The target is an archaeal protein containing a transcriptional coactivator p15 (PC4) C-terminal domain, and the sequence here may be just one domain of it. The binder is a 124-residue nanobody.

Target: MANRPIKKFKSGSLEAAIWFNERENNGEIVGFKTVSLKKSWKDKEKDVWRNETLNIRKQDIAKLLVILNKVQEELLLNKEDNENE

Starting nanobody: QVQLVESGGGLVQAGDSLRLACAASGITVSTYNMGWFRQAPGKEREYIARISSSDGKTYYADSVKGRYTISRDNAKNTAYLQMNSLKPEDTANYYCAADDAEYIDDNMEFADYWGQGTQVTVSS

Predicted structure:
């Protein structure tokens, strides 16, 4: 069976996906979910699409939300206009 | 393996109607978002229409609203684009797209699957 995410969310070139995986644990098959984050872009020299994917655990999502919010706060609150734009 | 095959293109006169079909294999049209895009020579690919897998709602670009209708036939596993009141500026290669992702704020520009396209030429 081809492995496909059970759910995908997209916004522009960003994708987050939920995957269902199985592993054997003490002779039993155990299911668990993982998450991937993908960013795509076009390589303008070769006119092809490229991407990178970060695999994360379910328990890492809350941490990512917090640190990304902190990054966003820093960028917005320090409203620095790049003077050399 | 997923394959999308467009058909129904051709040369028509301004004011005519034309129906494009996108036959799908490897996916189920009823559970995928289906969309149509077009690209005229020297221009970037333009979003035209999409139909949402979750609720069947249809969406259209302003340039074709009121003239085009997207639909699907689940028994034939095919999506359609009915084009009415065609104008010379509708001349383009028309592409079918499919994706089962939930889109937050765009129109399937980053869909996973694309067809090869079918040419529509509208003469005045």
């Amino acid at each position: 069976m081809a492995n496909r995410p059970i759910k995908k969310f997209k916004s522009g070139s960003l994708e987050a996906a939920i995957w269902f995986n199985e592993r054997e644990n003490n002779g039993e098959i155990v299911g668990f979910k993982t998450v991937s984050l993908k960013k795509s872009w076009k390589d303008k020299e070769k006119d092809v699409w490229r991407n990178e994917t970060l695999n994360i655990r379910k328990q890492d999502i809350a941490k990512l939300l917090v640190i990304l919010n902190k990054v966003q706060e820093e960028l917005l609150l320090n409203k620095e206009d790049n003077e050399n734009e | 393996q997923v394959q999308l095959v467009e058909s129904g293109g051709g040369l028509v006169q301004a004011g005519d109607s034309l129906r494009l079909a996108c036959a799908a294999s490897g996916i189920t049209v009823s559970t995928y978002n289906m969309g149509w895009f077009r690209q005229a020579p020297g221009k970037e690919r333009e979003y035209i229409a999409r139909i949402s897998s979750s609720d069947g709602k249809t969406y259209y670009a302003d340039s074709v609203k009121g003239r085009y209708t997207i639909s699907r036939d689940n028994a034939k596993n095919t999506a359609y684009l009915q084009m009415n009141s065609l104008k010379p500026e509708d001349t383009a290669n028309y592409y079918c797209a499919a994706d089962d992702a939930e889109y937050i704020d765009d129109n399937m520009e980053f869909a996973d699957y694309w067809g090869q396209g079918t040419q529509v030429t509208v003469s005045s």

The site comprises target strand residues Lys7, Lys8, Phe9, Lys10, Ser11, Glu15 and Trp49, and loop residues Arg4, Gly12 and Ser13. Numbering is sequential along each chain and follows no antibody scheme.

All structures and outcomes are computed, not measured, with each effect inferred by comparing predicted interfaces. Every substitution is in the nanobody, and each design is built on and compared with the reference, the best design so far.

## Design 1: positions 100, 102 and 103

Q: In CDR3, Asp100 forms salt bridges with target Arg4 and Lys8, Glu102 pairs with target Lys7 and bonds to the strand's backbone, and Tyr103 rests against target Lys10. What does Asp100→Ser/Glu102→Tyr/Tyr103→Phe do?

A: It ranks worse, and its placement is uncertain. Removing two acids from a basic site is a likely cause, though no substitution is isolated.

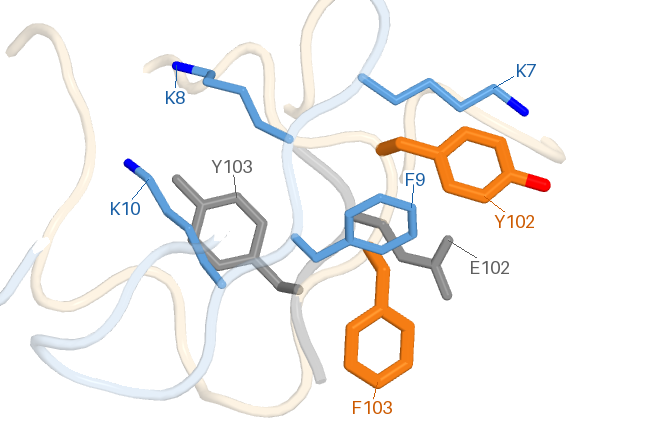
Glu102→Tyr/Tyr103→Phe near target Lys7, Lys8, Phe9 and Lys10, with old side chains gray, new ones orange and target residues blue. Throughout, dashed lines are the polar contacts of just the one model drawn; the discussion ignores those that don't recur across predictions.

## Design 2: position 32

Q: Tyr32, in CDR1, only grazes target Arg4. How does Tyr32→Glu fare?

A: It is predicted to bind better and becomes the reference. Glu32 forms a salt bridge with Arg4, and turning a marginal contact into a charge pair probably explains the gain.

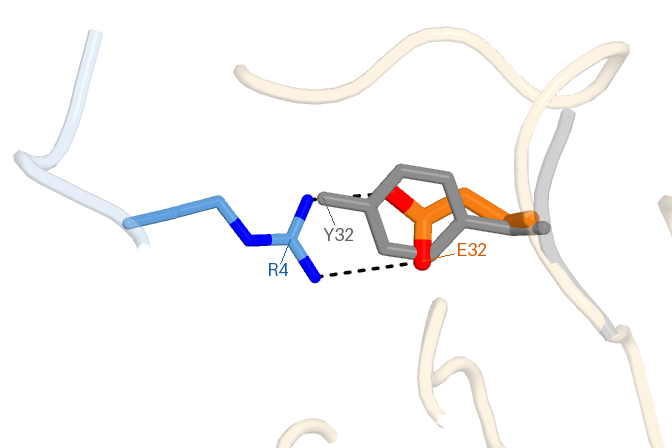
Tyr32→Glu beside target Arg4.

## Design 3: position 113

Q: Tyr113, in CDR3, brushes target Ala2 and Arg4. What follows from Tyr113→Ser?

A: The design ranks far worse. Ser113 keeps no lasting contact, and the backbone hydrogen bonds to target Lys10 shift from the nanobody's Glu102 and Ile104 to its Tyr103. The ring may help hold CDR3 in register with the target strand.

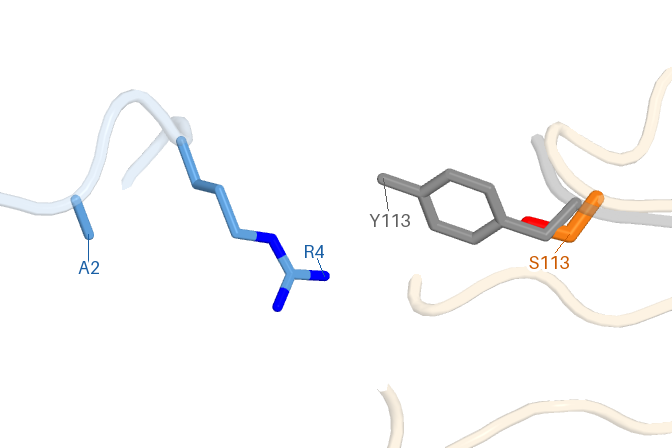
Tyr113→Ser near target Ala2 and Arg4.

## Design 4: positions 104, 105 and 111

Q: Ile104 bonds to the backbone of target Lys10 and leans on target Ser11. Asp105 hydrogen-bonds to that serine, and Ala111 skims the lysine. What about Ile104→Val/Asp105→Leu/Ala111→Glu?

A: Predicted binding is far worse, with no reliable pose. Leucine's side chain cannot hydrogen-bond to Ser11, which may contribute.

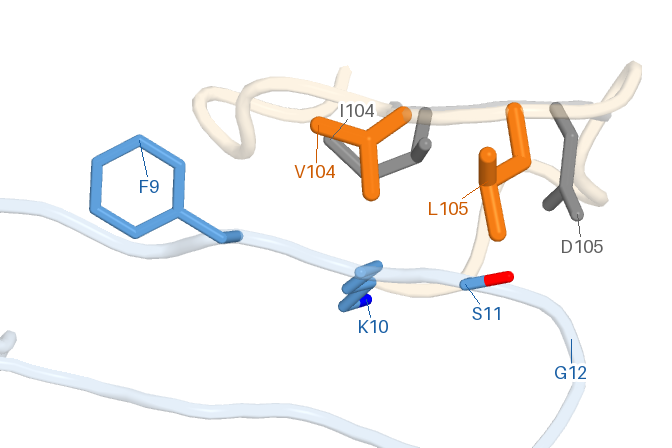
Ile104→Val/Asp105→Leu near target Phe9, Lys10, Ser11 and Gly12.

## Design 5: positions 103, 110 and 113

Q: Tyr103 lies against target Lys10, Phe110 covers target Gly12, Ser13 and Trp49, and Tyr113 lightly meets target Ala2 and Arg4. How does Tyr103→Asp/Phe110→Tyr/Tyr113→Trp compare?

A: It is predicted to diminish binding. Tyr110 keeps the old contacts, Trp113 grazes Arg4, and Asp105 replaces Asp106 in bonding to target Gly12. Asp103 hardly reaches Lys10, so lost packing there may matter.

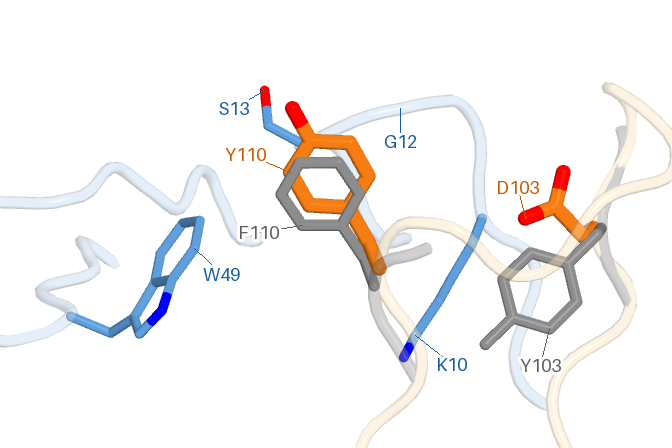
Phe110→Tyr/Tyr103→Asp near target Lys10, Gly12, Ser13 and Trp49.

## Design 6: position 32

Q: Glu32 forms a salt bridge with target Arg4. What is the effect of Glu32→Ile?

A: The model predicts that it destabilizes the complex. Ile32 makes no persistent contact, and Glu102 also loses its salt bridge to target Lys7. Charge seems to be what makes position 32 useful.

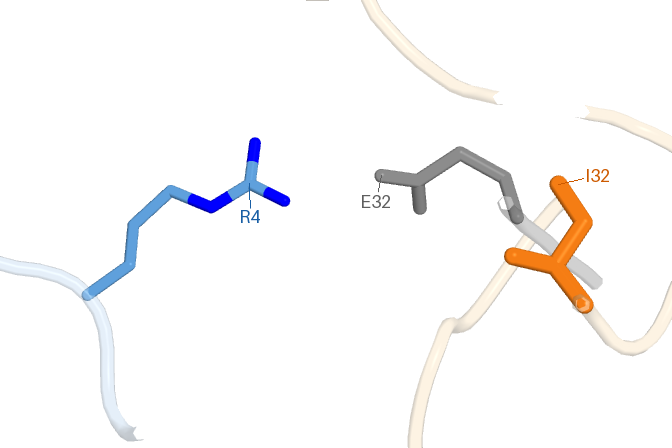
Glu32→Ile beside target Arg4.

## Design 7: positions 27, 103 and 110

Q: Ile27, in CDR1, grazes target Arg4, Tyr103 rests on target Lys10, and Phe110 meets target Gly12, Ser13 and Trp49. Where does Ile27→Lys/Tyr103→Asp/Phe110→Leu rank?

A: It ranks far worse and cannot be placed with confidence. Losing two rings and putting a positive charge near Arg4 could each be costly.

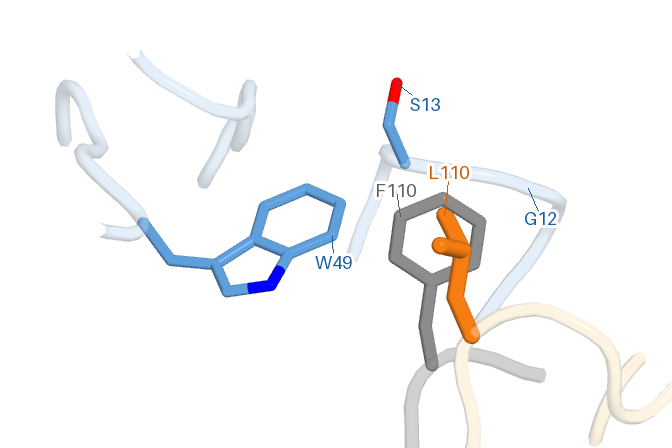
Phe110→Leu near target Gly12, Ser13 and Trp49.

## Design 8: position 101

Q: Ala101 sits against target Lys8 and Lys10. What does Ala101→Phe do?

A: This substitution alone is predicted to diminish binding sharply, and no dependable pose emerges. A phenyl ring probably lacks room where the alanine's methyl group fits against the lysines.

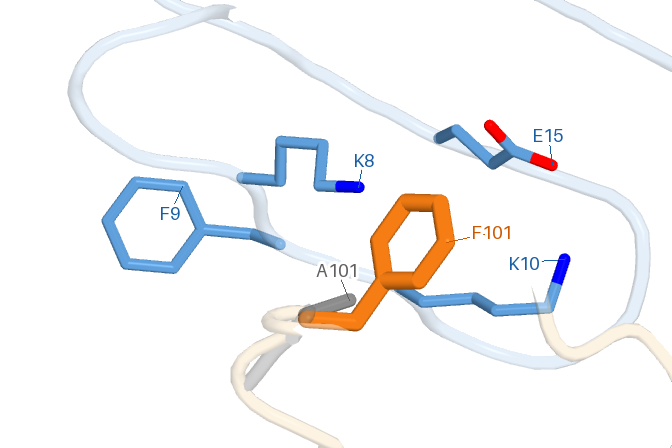
Ala101→Phe near target Lys8, Phe9, Lys10 and Glu15.

## Design 9: position 110

Q: Phe110 lies on target Gly12, Ser13 and Trp49, while its backbone hydrogen-bonds to target Lys10. How does Phe110→Glu fare?

A: It is predicted to bind worse. Glu110 keeps the hydrogen bond and the Gly12 contact but loses Ser13 and Trp49. This patch appears to prefer a broad nonpolar surface to another acid.

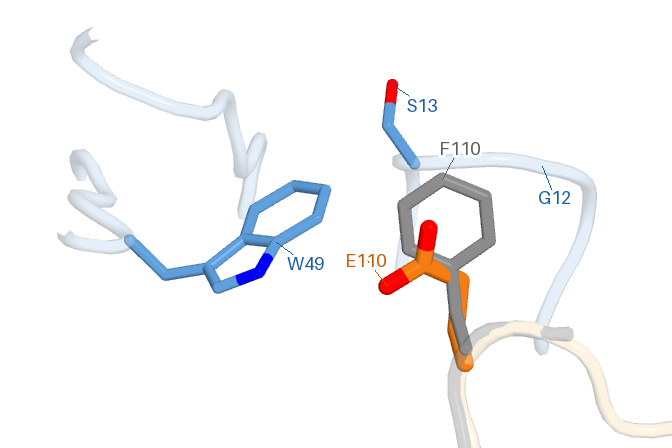
Phe110→Glu near target Gly12, Ser13 and Trp49.

## Design 10: positions 104, 105 and 110

Q: Ile104 pairs with the backbone of target Lys10, Asp105 bonds to target Ser11, and Phe110 reaches target Trp49. What comes of Ile104→Pro/Asp105→Glu/Phe110→Trp?

A: The design ranks worse. Glu105 and Trp110 preserve their predecessors' contacts, but Pro104 only skims Lys10. Proline has no backbone NH to donate, making the lost strand pairing a plausible cause.

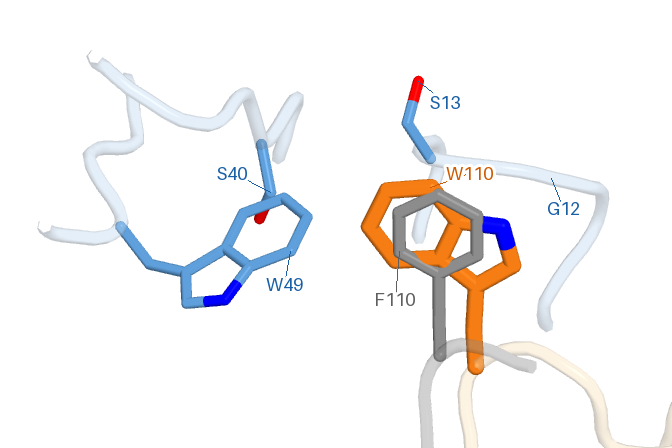
Phe110→Trp near target Gly12, Ser13, Ser40 and Trp49.

## Design 11: positions 102, 106 and 112

Q: Glu102 pairs with target Lys7, Asp106 bonds to the backbone of target Gly12, and Asp112 bridges target Lys8 and Lys10. What happens with Glu102→Val/Asp106→Lys/Asp112→Met?

A: The complex is predicted to be greatly destabilized, and its arrangement is unresolved. Removing three acids while adding a lysine likely spoils the charge match.

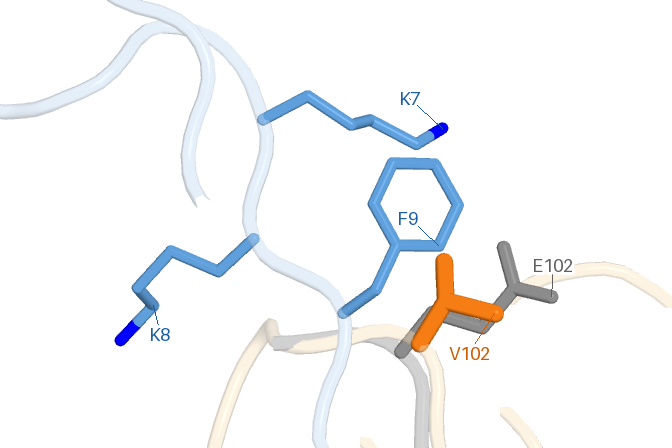
Glu102→Val near target Lys7, Lys8 and Phe9.

## Design 12: positions 32, 102 and 110

Q: Glu32 and Glu102 form salt bridges with target Arg4 and Lys7 respectively, and Phe110 touches target Trp49. How does Glu32→Leu/Glu102→Arg/Phe110→Trp compare?

A: It ranks far worse, without a trustworthy pose. Neither salt bridge can form, and Arg102 may repel Lys7, though the separate effects are unknown.

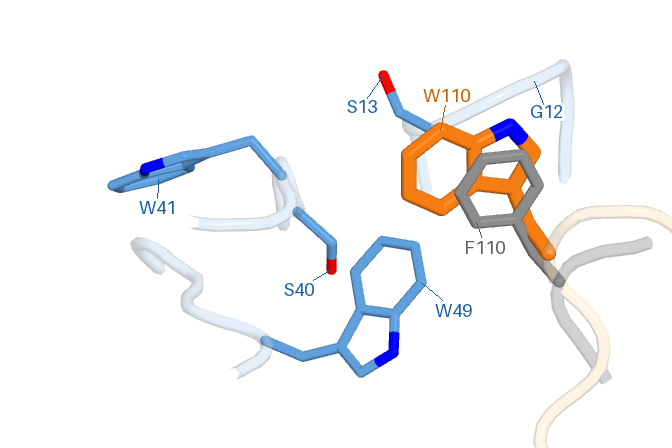
Phe110→Trp near target Gly12, Ser13, Ser40, Trp41 and Trp49.

## Design 13: position 104

Q: Ile104 hydrogen-bonds to the backbone of target Lys10 and rests against target Ser11. What does Ile104→Glu bring?

A: It is predicted to bind far worse. Glu104 keeps both interactions, so the contacts do not explain the drop. Isoleucine's branched, nonpolar side chain may support the shape of CDR3.

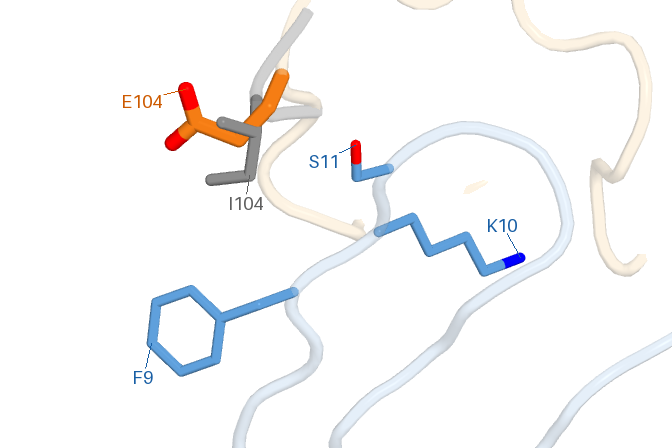
Ile104→Glu near target Phe9, Lys10 and Ser11.

## Design 14: positions 26, 105 and 112

Q: Gly26, in CDR1, brushes target Met1, Asp105 bonds to target Ser11, and Asp112 pairs with target Lys8 and Lys10. What about Gly26→Arg/Asp105→Arg/Asp112→Ile?

A: Predicted binding is greatly diminished, and the model settles on no clear placement. Trading two acids away and adding two arginines probably suits this basic surface poorly.

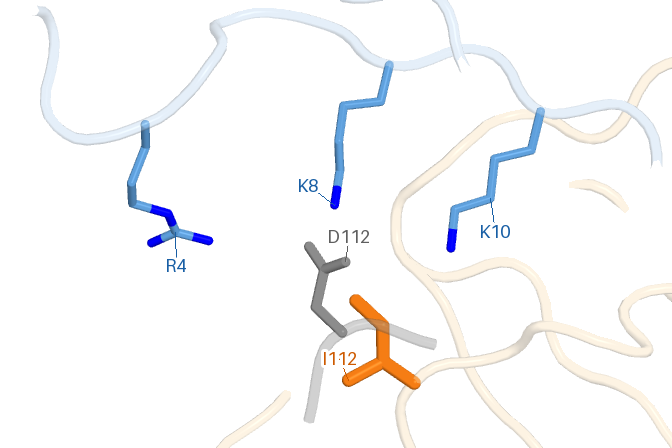
Asp112→Ile near target Arg4, Lys8 and Lys10.

## Design 15: positions 100, 103 and 106

Q: Asp100 lies against target Arg4 and bridges it and target Lys8. Tyr103 leans on target Lys10, and Asp106 bonds to target Gly12. Where does Asp100→Gly/Tyr103→Gln/Asp106→Tyr rank?

A: It ranks far worse, and its pose is in doubt. Glycine cannot make the salt bridges and may loosen the loop, but the other substitutions could also contribute.

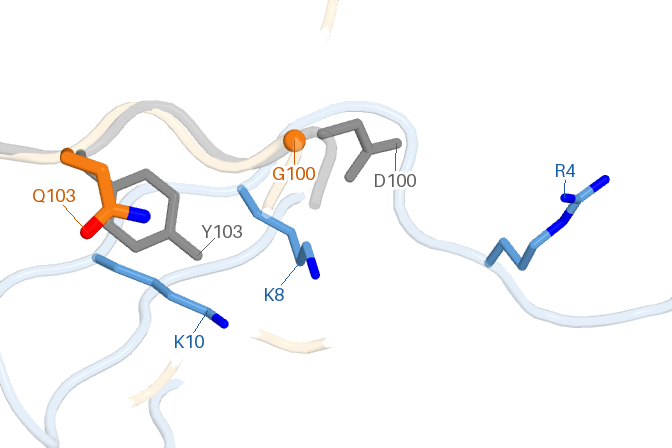
Asp100→Gly/Tyr103→Gln near target Arg4, Lys8 and Lys10.

## Design 16: positions 103, 106 and 113

Q: Tyr103 rests on target Lys10, Asp106 bonds to the backbone of target Gly12, and Tyr113 grazes target Ala2 and Arg4. What does Tyr103→Phe/Asp106→Gly/Tyr113→Phe do?

A: It is predicted to boost binding, and all three substitutions join Glu32 in the new reference. Phe103 still lies on Lys10, Phe113 skims Arg4, and Gly106 makes no regular contact. Asp105 takes over the Gly12 bond and nestles against target Ser11, while Ile104 adds packing with Lys10. Glycine may let the loop settle closer, but no substitution can be credited alone.

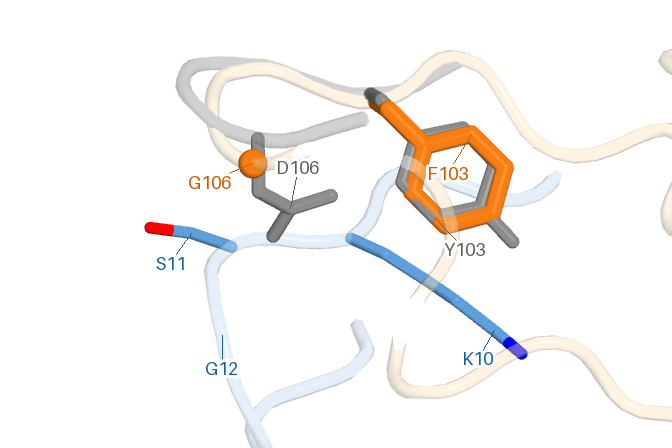
Tyr103→Phe/Asp106→Gly near target Lys10, Ser11 and Gly12.

## Design 17: positions 99, 100 and 110

Q: Asp99 bridges target Lys8 and Lys10, Asp100 bridges target Arg4 and Lys8, and Phe110 covers target Gly12, Ser13 and Trp49. How does Asp99→Asn/Asp100→Gln/Phe110→Leu fare?

A: It is predicted to bind far worse, with no convincing placement. Neutral amides cannot form salt bridges, and leucine offers less surface than the ring, so both changes in chemistry may count.

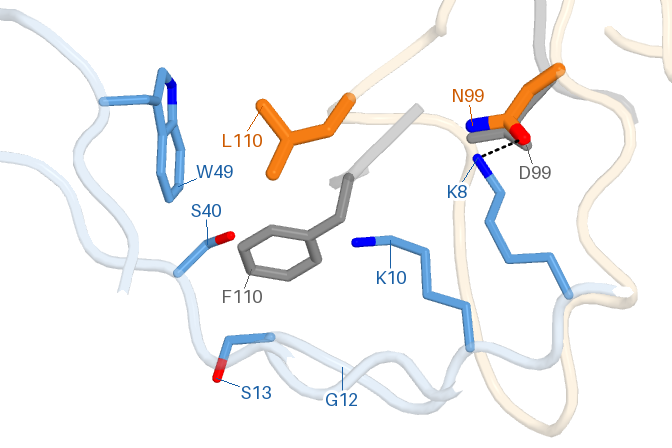
Phe110→Leu/Asp99→Asn near target Lys8, Lys10, Gly12, Ser13 and Trp49.

## Design 18: positions 101, 110 and 112

Q: Ala101 fits against target Lys8 and Lys10, Asp112 pairs with both, and Phe110 meets target Trp49. What follows from Ala101→Ile/Phe110→Tyr/Asp112→Thr?

A: The design ranks far worse, and its position on the target is unclear. Tyr110 kept its contacts in design 5, so crowding at 101 and lost charge at 112 are likelier causes.

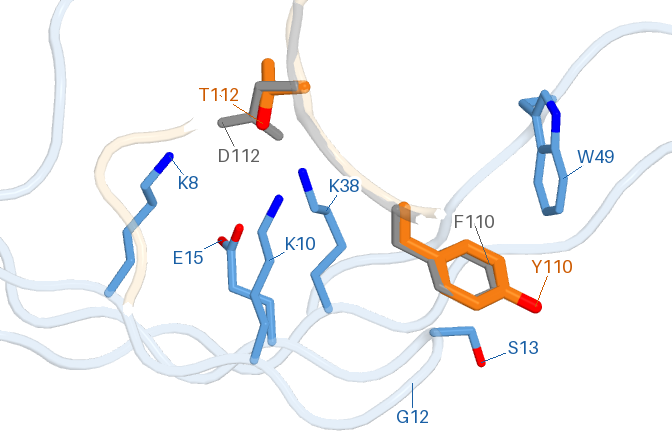
Phe110→Tyr/Asp112→Thr, laid onto the reference's pose, near target Lys8, Lys10, Glu15 and Trp49.

## Design 19: positions 27, 100 and 101

Q: Ile27 brushes target Arg4, Asp100 bridges target Arg4 and Lys8, and Ala101 sits against target Lys8 and Lys10. How does Ile27→Leu/Asp100→Ser/Ala101→Gly compare?

A: It is predicted to destabilize the complex severely. Leu27 loses touch with the target, Ser100 and Gly101 make only glancing contacts, and Ile104 leaves target Ser11. Asp99 gains packing with Lys10, apparently too little to offset the missing salt bridges and methyl group.

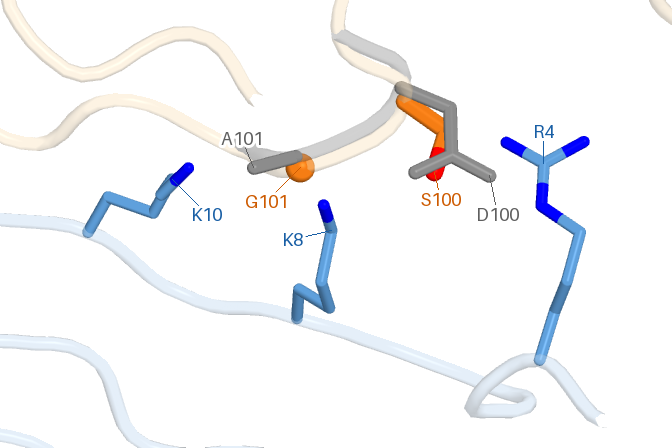
Asp100→Ser/Ala101→Gly near target Arg4, Lys8 and Lys10.

## What the predictions favor

The best overall is design 16, carrying Tyr32→Glu/Tyr103→Phe/Asp106→Gly/Tyr113→Phe. It ranks far better than the starting nanobody, and its predicted interface is moderately confident.

Final nanobody: QVQLVESGGGLVQAGDSLRLACAASGITVSTENMGWFRQAPGKEREYIARISSSDGKTYYADSVKGRYTISRDNAKNTAYLQMNSLKPEDTANYYCAADDAEFIDGNMEFADFWGQGTQVTVSS

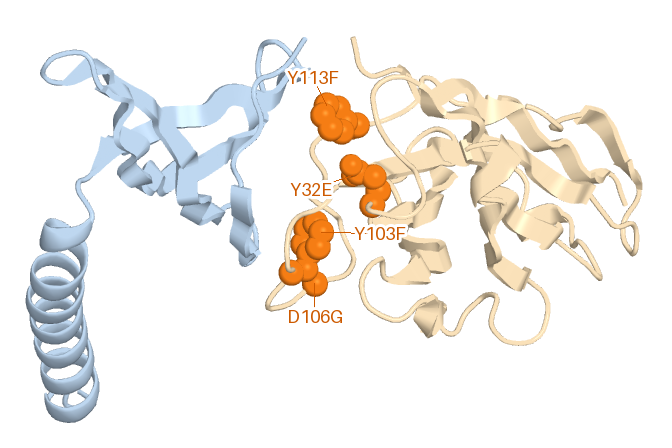
The final complex, with the target pale blue, the nanobody pale orange and side chains that differ from the start as orange spheres.

The predictions favor acids placed to meet the target's basic residues. Nanobody Glu32 and Asp100 pair with target Arg4, Glu102 with target Lys7, and Asp99, Asp100 and Asp112 with target Lys8. Asp99 and Asp112 also reach target Lys10, although Asp112 lies close to the like-charged target Glu15. Only Glu32 is tested alone; support for the other acids comes from contacts and combined substitutions.

They also favor a CDR3 that runs along the target strand, with backbone hydrogen bonds from positions 102 and 104 and Asp105 bonding to target Ser11 and Gly12. The preferred side chains on the nanobody are a small alanine at 101, isoleucine at 104, and aromatic rings at 103 against target Lys10, at 110 against target Gly12, Ser13 and Trp49, and at 113 at the edge of the site. Glycine at 106 suits the best combination.

The predictions argue against bulk at 101, serine at 113, proline in the paired strand, and exchanging the salt-bridging acids for neutral or positive residues. Negative charge also needs the proper place: glutamate ranks better at 32, but worse at 110 and far worse at 104.